Designing a helical minibinder for a STAS domain

A tryptophan sits in a loop at one side of the binding site on the target, a STAS domain-containing protein from Gammaproteobacteria. The rest of the site is mostly helical, with many small or aliphatic side chains and two aspartates in loops. The binder is a 63-residue miniprotein that meets this surface with two helices.

Target sequence: MLEIKQNGAVLQFVGELNCHTVVAHWPFKLLATMPKQAVFDLGGLLHVDTAGLAWLIQQLAKAQQLGISLKFQQMPEQLRSLANVSDVLALLPTD

Starting binder sequence: MSEAERVIEDVRRNIRFLRRLRKKGGKSPKFREFFDVMRRVFGRIKRRLERKMARRRAEEEEK

Predicted complex (target, then binder):
């Protein structure tokens, strides 16, 4: 189960981001409606698999295409470890 | 075993999942774009990890 709540320029992710839940959020229409400076708050993600990581990377590419400055905040250690092992941690816009 | 090997196996599992979804009804333009994007990112992750593991094995064999 994945829930995404918008609070202004911040999207709060709660639950699991995996192959099953990312299918339900394709295309991610909410991204195109965000302000030019948007934030993904990832602190509520309980588990992210490689499909979830791939989805996050695609949102970064899409945001760049739309001219939206997208940043990730509150990245869970599980996600950070997955991104590091996958050799894509440097691609993620964290503080 | 290693964290890298676990990630590669997770990628393979997700590729199998995508193939099943494509067979069941992946004809819509939205679903096709999703497949293409996911396969590209999965391929990048898997290829990078395989290169890292191959390089590390080669370094160990030089001893």

All structures here are computed, and calculation, not measurement, decides whether an edit strengthens, weakens or maintains binding. Each candidate is made by editing the incumbent, the best design so far, and is compared with it. Edits are always to the binder.

1. The first candidate has tyrosine in place of Ala4 and glycine in place of Asn14, both in helix 1. Predicted binding is reduced, and no reliable pose emerges. Ala4 only grazes target Val85, whereas Asn14 rests on target Cys19 and hydrogen-bonds to target Asp49 and Thr50. Glycine cannot make these side-chain bonds and tends to loosen helices, although the tyrosine may share the blame.

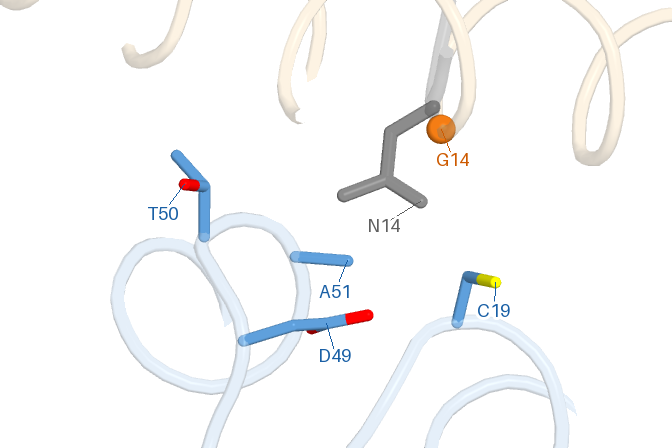
Glycine in place of Asn14 near target Cys19, Asp49 and Thr50, with the old side chain gray, the new residue orange and target residues blue. Throughout, dashed lines are the polar contacts of just the one model drawn; only those that persist from model to model count as bonds in the text.

2. Helix 2 receives glycine in place of Phe34, asparagine in place of Met38 and leucine in place of Lys52. The calculation disfavors the set and cannot place the binder with confidence. In the incumbent, Phe34 covers target Val22, Val23 and Trp26, and Met38 lies against target Ala54 and Trp55, while Lys52 scarcely reaches target Asn84. Removing two large hydrophobic groups probably strips this patch of its partners.

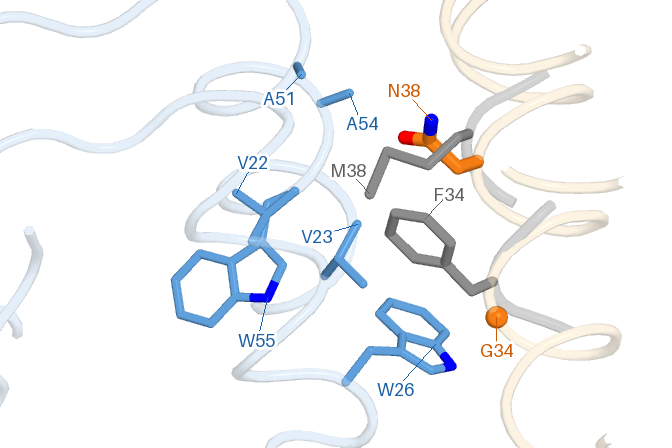
Glycine in place of Phe34 and asparagine in place of Met38, overlaid on the earlier pose near target Val22, Val23, Trp26, Ala54 and Trp55.

3. Glutamine in place of Asn14 is combined with tyrosine in place of Lys30, in helix 2. Predicted affinity is lower, with the pose uncertain. Glutamine keeps the amide, but its extra methylene may carry it past target Asp49 and Thr50. Lys30 touches target Pro27 and makes a backbone hydrogen bond with target Trp26, so either edit could be responsible.

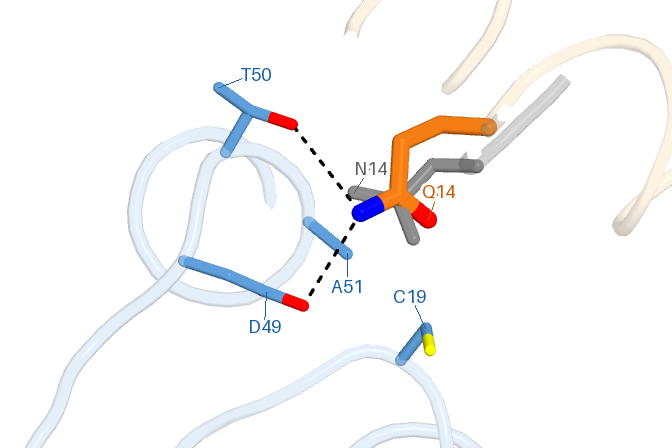
Glutamine in place of Asn14, with target Cys19, Asp49, Thr50 and Ala51.

4. Tyrosine in place of Asn14 is the only edit. It is predicted to be deleterious, and again there is no dependable pose. A single replacement here is therefore enough to unsettle the modelled complex. The ring presumably cannot fit where the compact amide bonds to target Asp49 and Thr50.

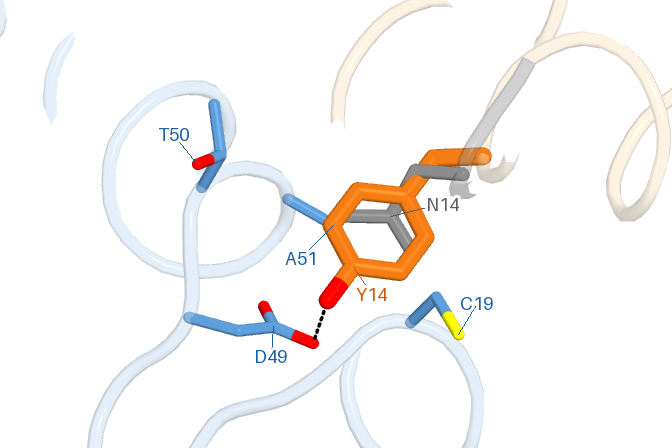
Tyrosine in place of Asn14, with target Cys19, Asp49, Thr50 and Ala51.

5. This candidate carries tyrosine in place of Phe17, in helix 1, and glutamate in place of both Leu49 and Lys52. Predicted binding is reduced, and the binder's position is unresolved. Phe17 lies on target Cys19 and His20, and Leu49 on target Val85 and Ser86. The new carboxylates may be repelled by nearby target Asp87, though their effect cannot be separated from that of the added hydroxyl.

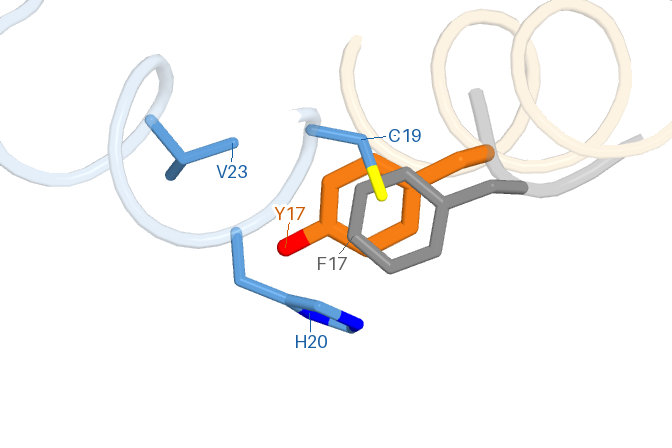
Tyrosine in place of Phe17, with target Cys19, His20 and Val23.

6. Arginine goes in place of Glu3, near the start of helix 1. Predicted binding is essentially unchanged, so the starting design remains the incumbent. Both side chains lean on target Val85, suggesting that their aliphatic stems supply the contact and that the terminal charge matters little.

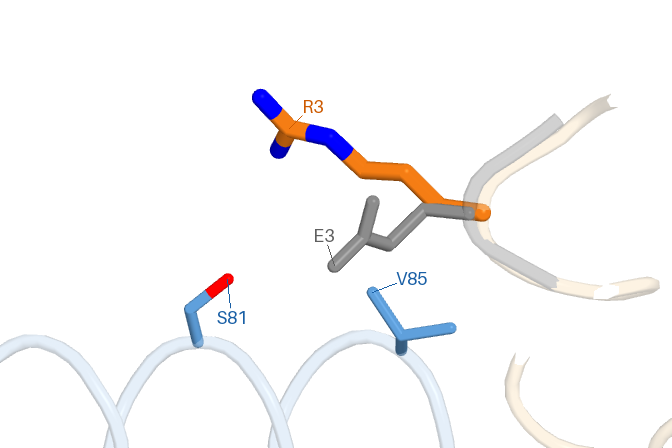
Arginine in place of Glu3, with target Ser81 and Val85.

7. Helix 1 takes glutamate in place of Ala4, leucine in place of Asn14 and proline in place of Phe17. The combination is disfavored by the calculation, which finds no convincing pose. Leucine is close to asparagine in size but cannot hydrogen-bond to target Asp49 or Thr50. Proline removes the ring from target Cys19 and His20 and may also kink the helix.

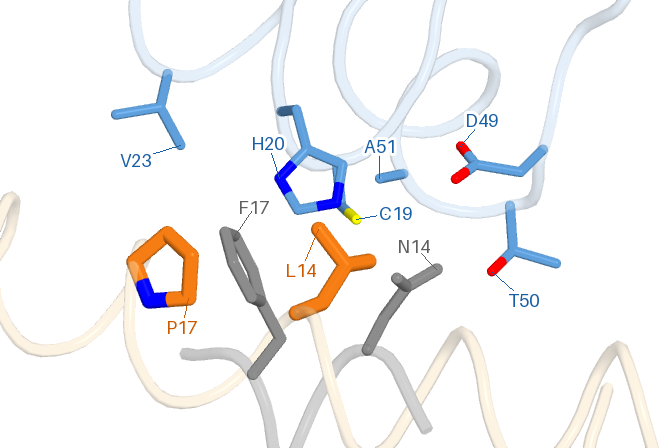
Leucine in place of Asn14 and proline in place of Phe17, with target Cys19, His20, Asp49 and Thr50.

8. The edits are tyrosine in place of Phe17, leucine in place of Phe31 and aspartate in place of Phe34. Predicted affinity is lower, and no pose can be trusted. Phe31, in helix 2, only brushes target Val23. The likelier culprit is the aspartate, which offers a short, charged group to the hydrophobic surface of target Val22, Val23 and Trp26.

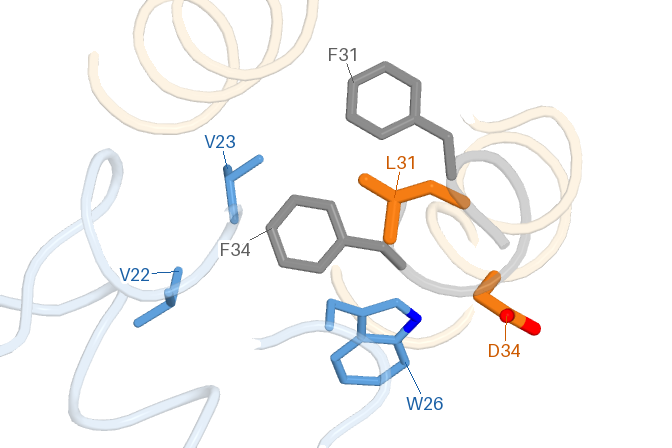
Aspartate in place of Phe34 and leucine in place of Phe31, overlaid on the earlier pose near target Val22, Val23 and Trp26.

9. Serine in place of Asn14 accompanies aspartate in place of Leu21, also in helix 1. The pair is predicted to be deleterious and leaves the pose in doubt. Serine is polar but may be too short to bridge target Asp49 and Thr50. The aspartate is a second possible cause, as it puts a charge where Leu21 lightly meets target Val23.

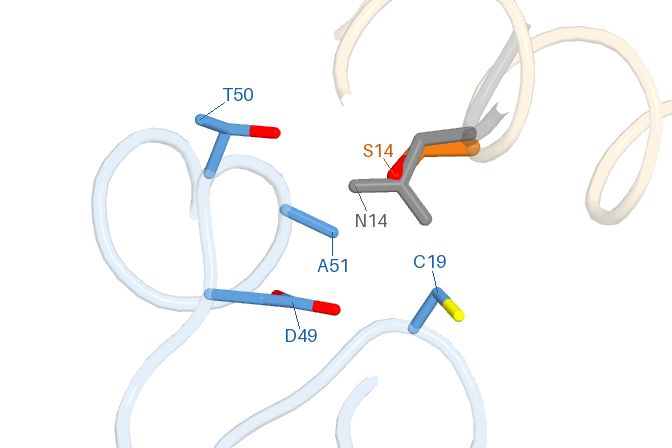
Serine in place of Asn14, with target Cys19, Asp49, Thr50 and Ala51.

10. Leucine is put in place of Val11, in helix 1. Predicted binding is improved, and this candidate becomes the incumbent. Both residues pack against target Thr50, but leucine reaches farther and suits a helix better, which may help seat the binder. In helix 2, Arg48 and Lys52 gain hydrogen bonds to the backbone of target Asp87 and Asn84, respectively, while Ile45 leaves target Ser86.

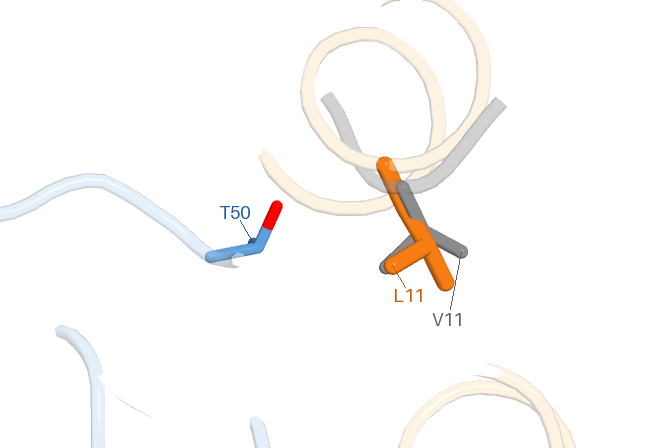
Leucine in place of Val11, with target Thr50.

11. Isoleucine in place of Val41 adds one carbon in the middle of helix 2. The edit is predicted to be neutral and is not retained. Isoleucine keeps the contact with target Ala54 and extends to target Ile57, and binder Ile45 regains target Ser86. There is evidently room, but additional contacts need not raise predicted affinity.

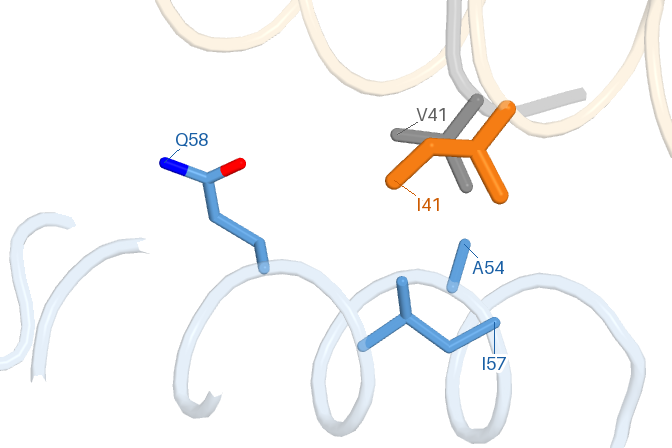
Isoleucine in place of Val41, with target Ala54, Ile57 and Gln58.

12. With leucine in place of Ile45, one turn farther along, predicted binding is about the same, and the incumbent stands. Leucine keeps target Ala54 and adds target Val88. Binder Asn14 and Arg48 pick up target Ala51 and Val88, respectively, but Met38 loses target Ala54. Either aliphatic isomer seems adequate here.

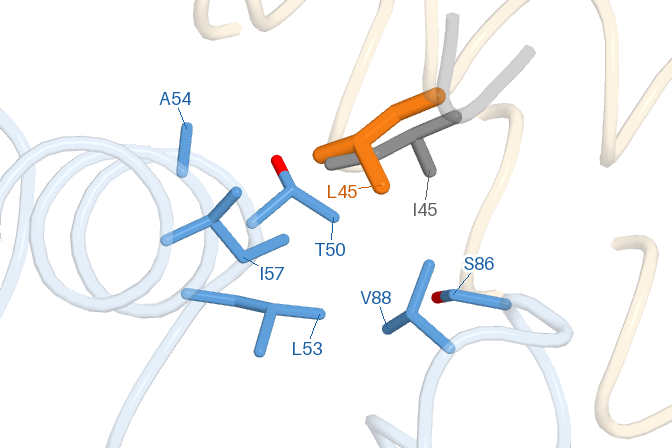
Leucine in place of Ile45, with target Leu53, Ala54, Ile57 and Val88.

13. Helix 2 now takes leucine in place of Phe42 and alanine in place of Leu49. Predicted affinity is much higher, and both edits are carried forward. Position 42 trades target Ala51 for Thr50 while keeping Ala54, and position 49 shifts from target Val85 to Ser86. Binder Asn14, Leu18 and Met38 gain target Ala51, Cys19 and Trp26, respectively, although Glu33 loses target Trp26. Smaller side chains may let the helices settle more closely on the target, but neither edit is tested alone.

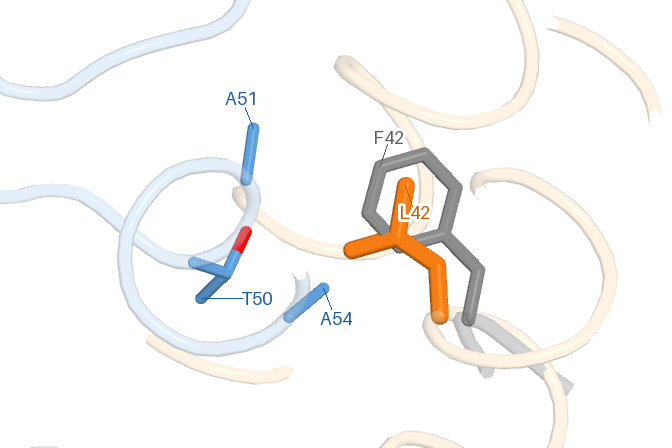
Leucine in place of Phe42, with target Thr50, Ala51 and Ala54.

14. The next candidate has alanine in place of Lys23, arginine in place of Lys30 and tryptophan in place of Arg44. It is favored by the calculation and becomes the incumbent with all three edits. Position 23, in helix 1, has no persistent target contact before or after, and Arg30 lies on target Trp26 and Pro27 as lysine did. Whereas Arg44 has no stable partner, Trp44 spreads from helix 2 across target Ile57, Val88 and Leu91. Covering this hydrophobic patch is the most plausible source of the gain, though it is not isolated.

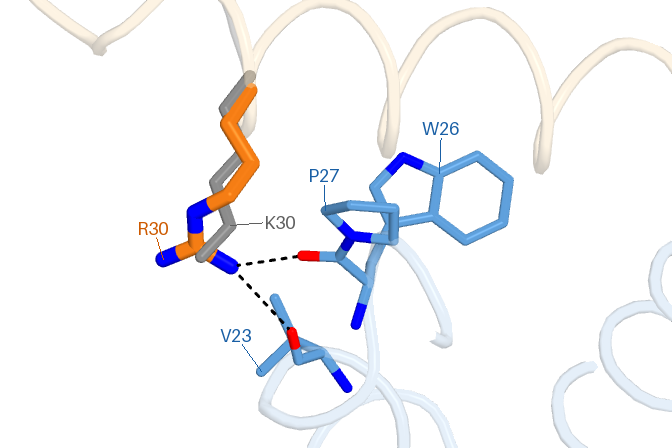
Arginine in place of Lys30, with target Val23, Trp26 and Pro27.

15. Arginine in place of Glu3, tyrosine in place of Phe34 and alanine in place of Leu42 are introduced together. Predicted binding is sharply reduced. Arg3 preserves the incumbent's contacts with target Ser81 and Val85, but Tyr34 loses target Val22, and Ala42 gives up target Thr50 and hardly reaches Ala54. Binder Asp10 and Asn14 also lose hydrogen bonds to the target's Thr50 backbone and Asp49, respectively. Since arginine was neutral in candidate 6, suspicion falls on a gap at position 42 or the hydroxyl at 34.

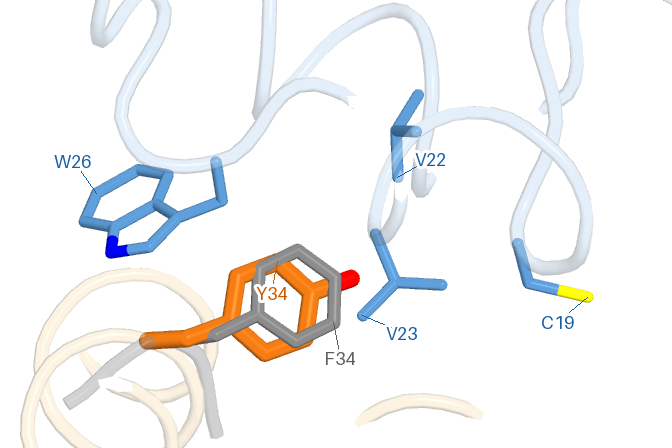
Tyrosine in place of Phe34, with target Cys19, Val22, Val23 and Trp26.

16. Glutamine in place of Glu3 leaves predicted binding effectively unchanged, and the edit is not kept. The amide hydrogen-bonds to target Ser81 and the stem touches target Val85, just as with glutamate. Negative, positive and neutral side chains all appear acceptable at this position.

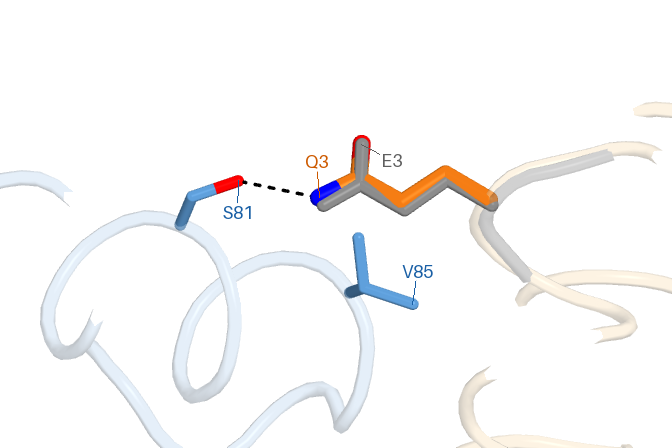
Glutamine in place of Glu3, with target Ser81 and Val85.

17. This candidate combines threonine in place of Ala4, isoleucine in place of Val41 and arginine in place of Lys52. Predicted affinity is lower. Thr4 packs on target Val85 and Ile41 adds target Gln58, but binder Val37 loses that glutamine and Trp44 loses target Ile57. Arg52 keeps the bond to the backbone of target Asn84 while forfeiting lysine's other bond to that residue and its contact with target Asp87. Isoleucine was neutral earlier, so either it now crowds the tryptophan or the other edits carry the cost.

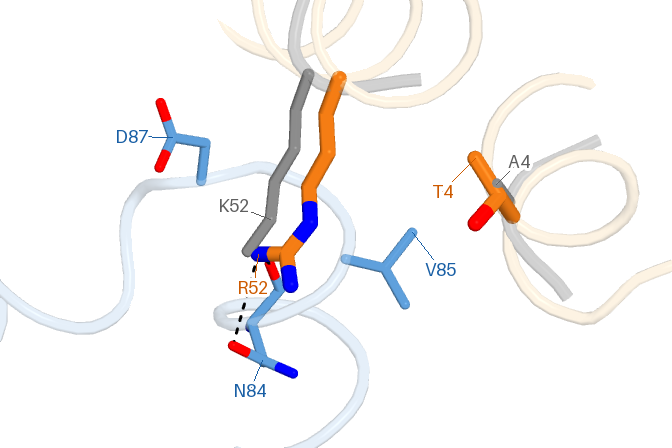
Arginine in place of Lys52 and threonine in place of Ala4, with target Asn84, Val85 and Asp87.

18. Histidine in place of Leu42 is paired with leucine in place of Ile45. The calculation strongly disfavors the pair. His42 moves from target Thr50 to Ala51 while keeping Ala54, and binder Asp10 loses its hydrogen bonds to target Thr50. Leu45 adds target Leu53 and Val88 and was neutral alone in candidate 12. The histidine is thus the main suspect, since a polar ring is poorly suited to burial against methyl groups.

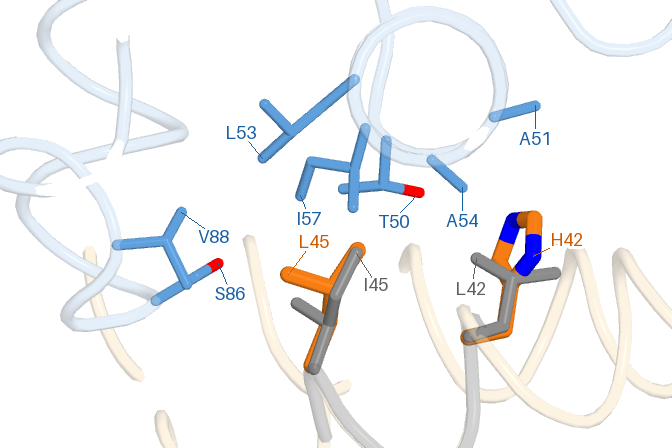
Histidine in place of Leu42 and leucine in place of Ile45, with target Thr50, Ala51, Leu53, Ala54 and Val88.

The best design is candidate 14, which carries Leu11, Ala23, Arg30, Leu42, Trp44 and Ala49. Its predicted binding is far better than that of the starting design, and its interface is modelled with confidence.

Final binder sequence: MSEAERVIEDLRRNIRFLRRLRAKGGKSPRFREFFDVMRRVLGWIKRRAERKMARRRAEEEEK

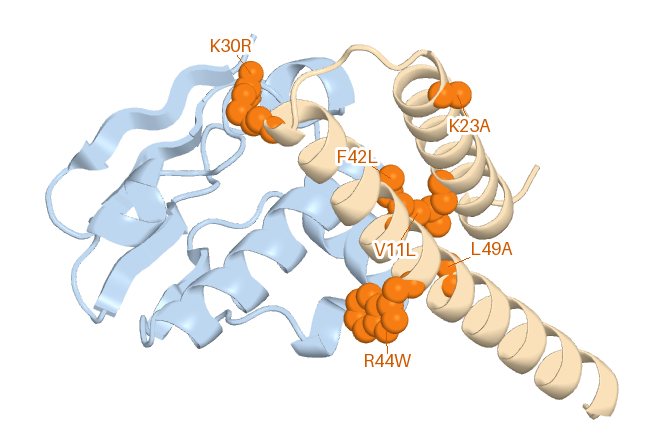
The final complex, with the target pale blue, the binder pale orange and side chains that differ from the start shown as orange spheres.

For this target, the predictions favor a small polar anchor beside a broad hydrophobic face. In binder helix 1, Asn14 bonds to target Asp49 and Thr50, and every candidate that replaces it fares worse. Asp10 also bonds to target Thr50, despite lying near the like charge of target Asp49. Leucine is preferred to valine at binder position 11, and Phe17 covers target Cys19 and His20. Position 3 tolerates long polar side chains of any charge.

In binder helix 2, the predictions favor Phe34 and Met38 against the surface around target Trp26 and Ala54, with aliphatic residues at 41 and 45. The preferred combination has a medium-sized hydrophobic residue, leucine, at 42, a small alanine at 49, and a large tryptophan at 44 over target Ile57, Val88 and Leu91. Arg48 forms a salt bridge with target Asp87, and Lys52 bonds to target Asn84. On the evidence of combined edits, the changes to avoid are glycine or polar groups at 34 and 38, alanine or histidine at 42, proline within helix 1, and acidic residues near target Asp87.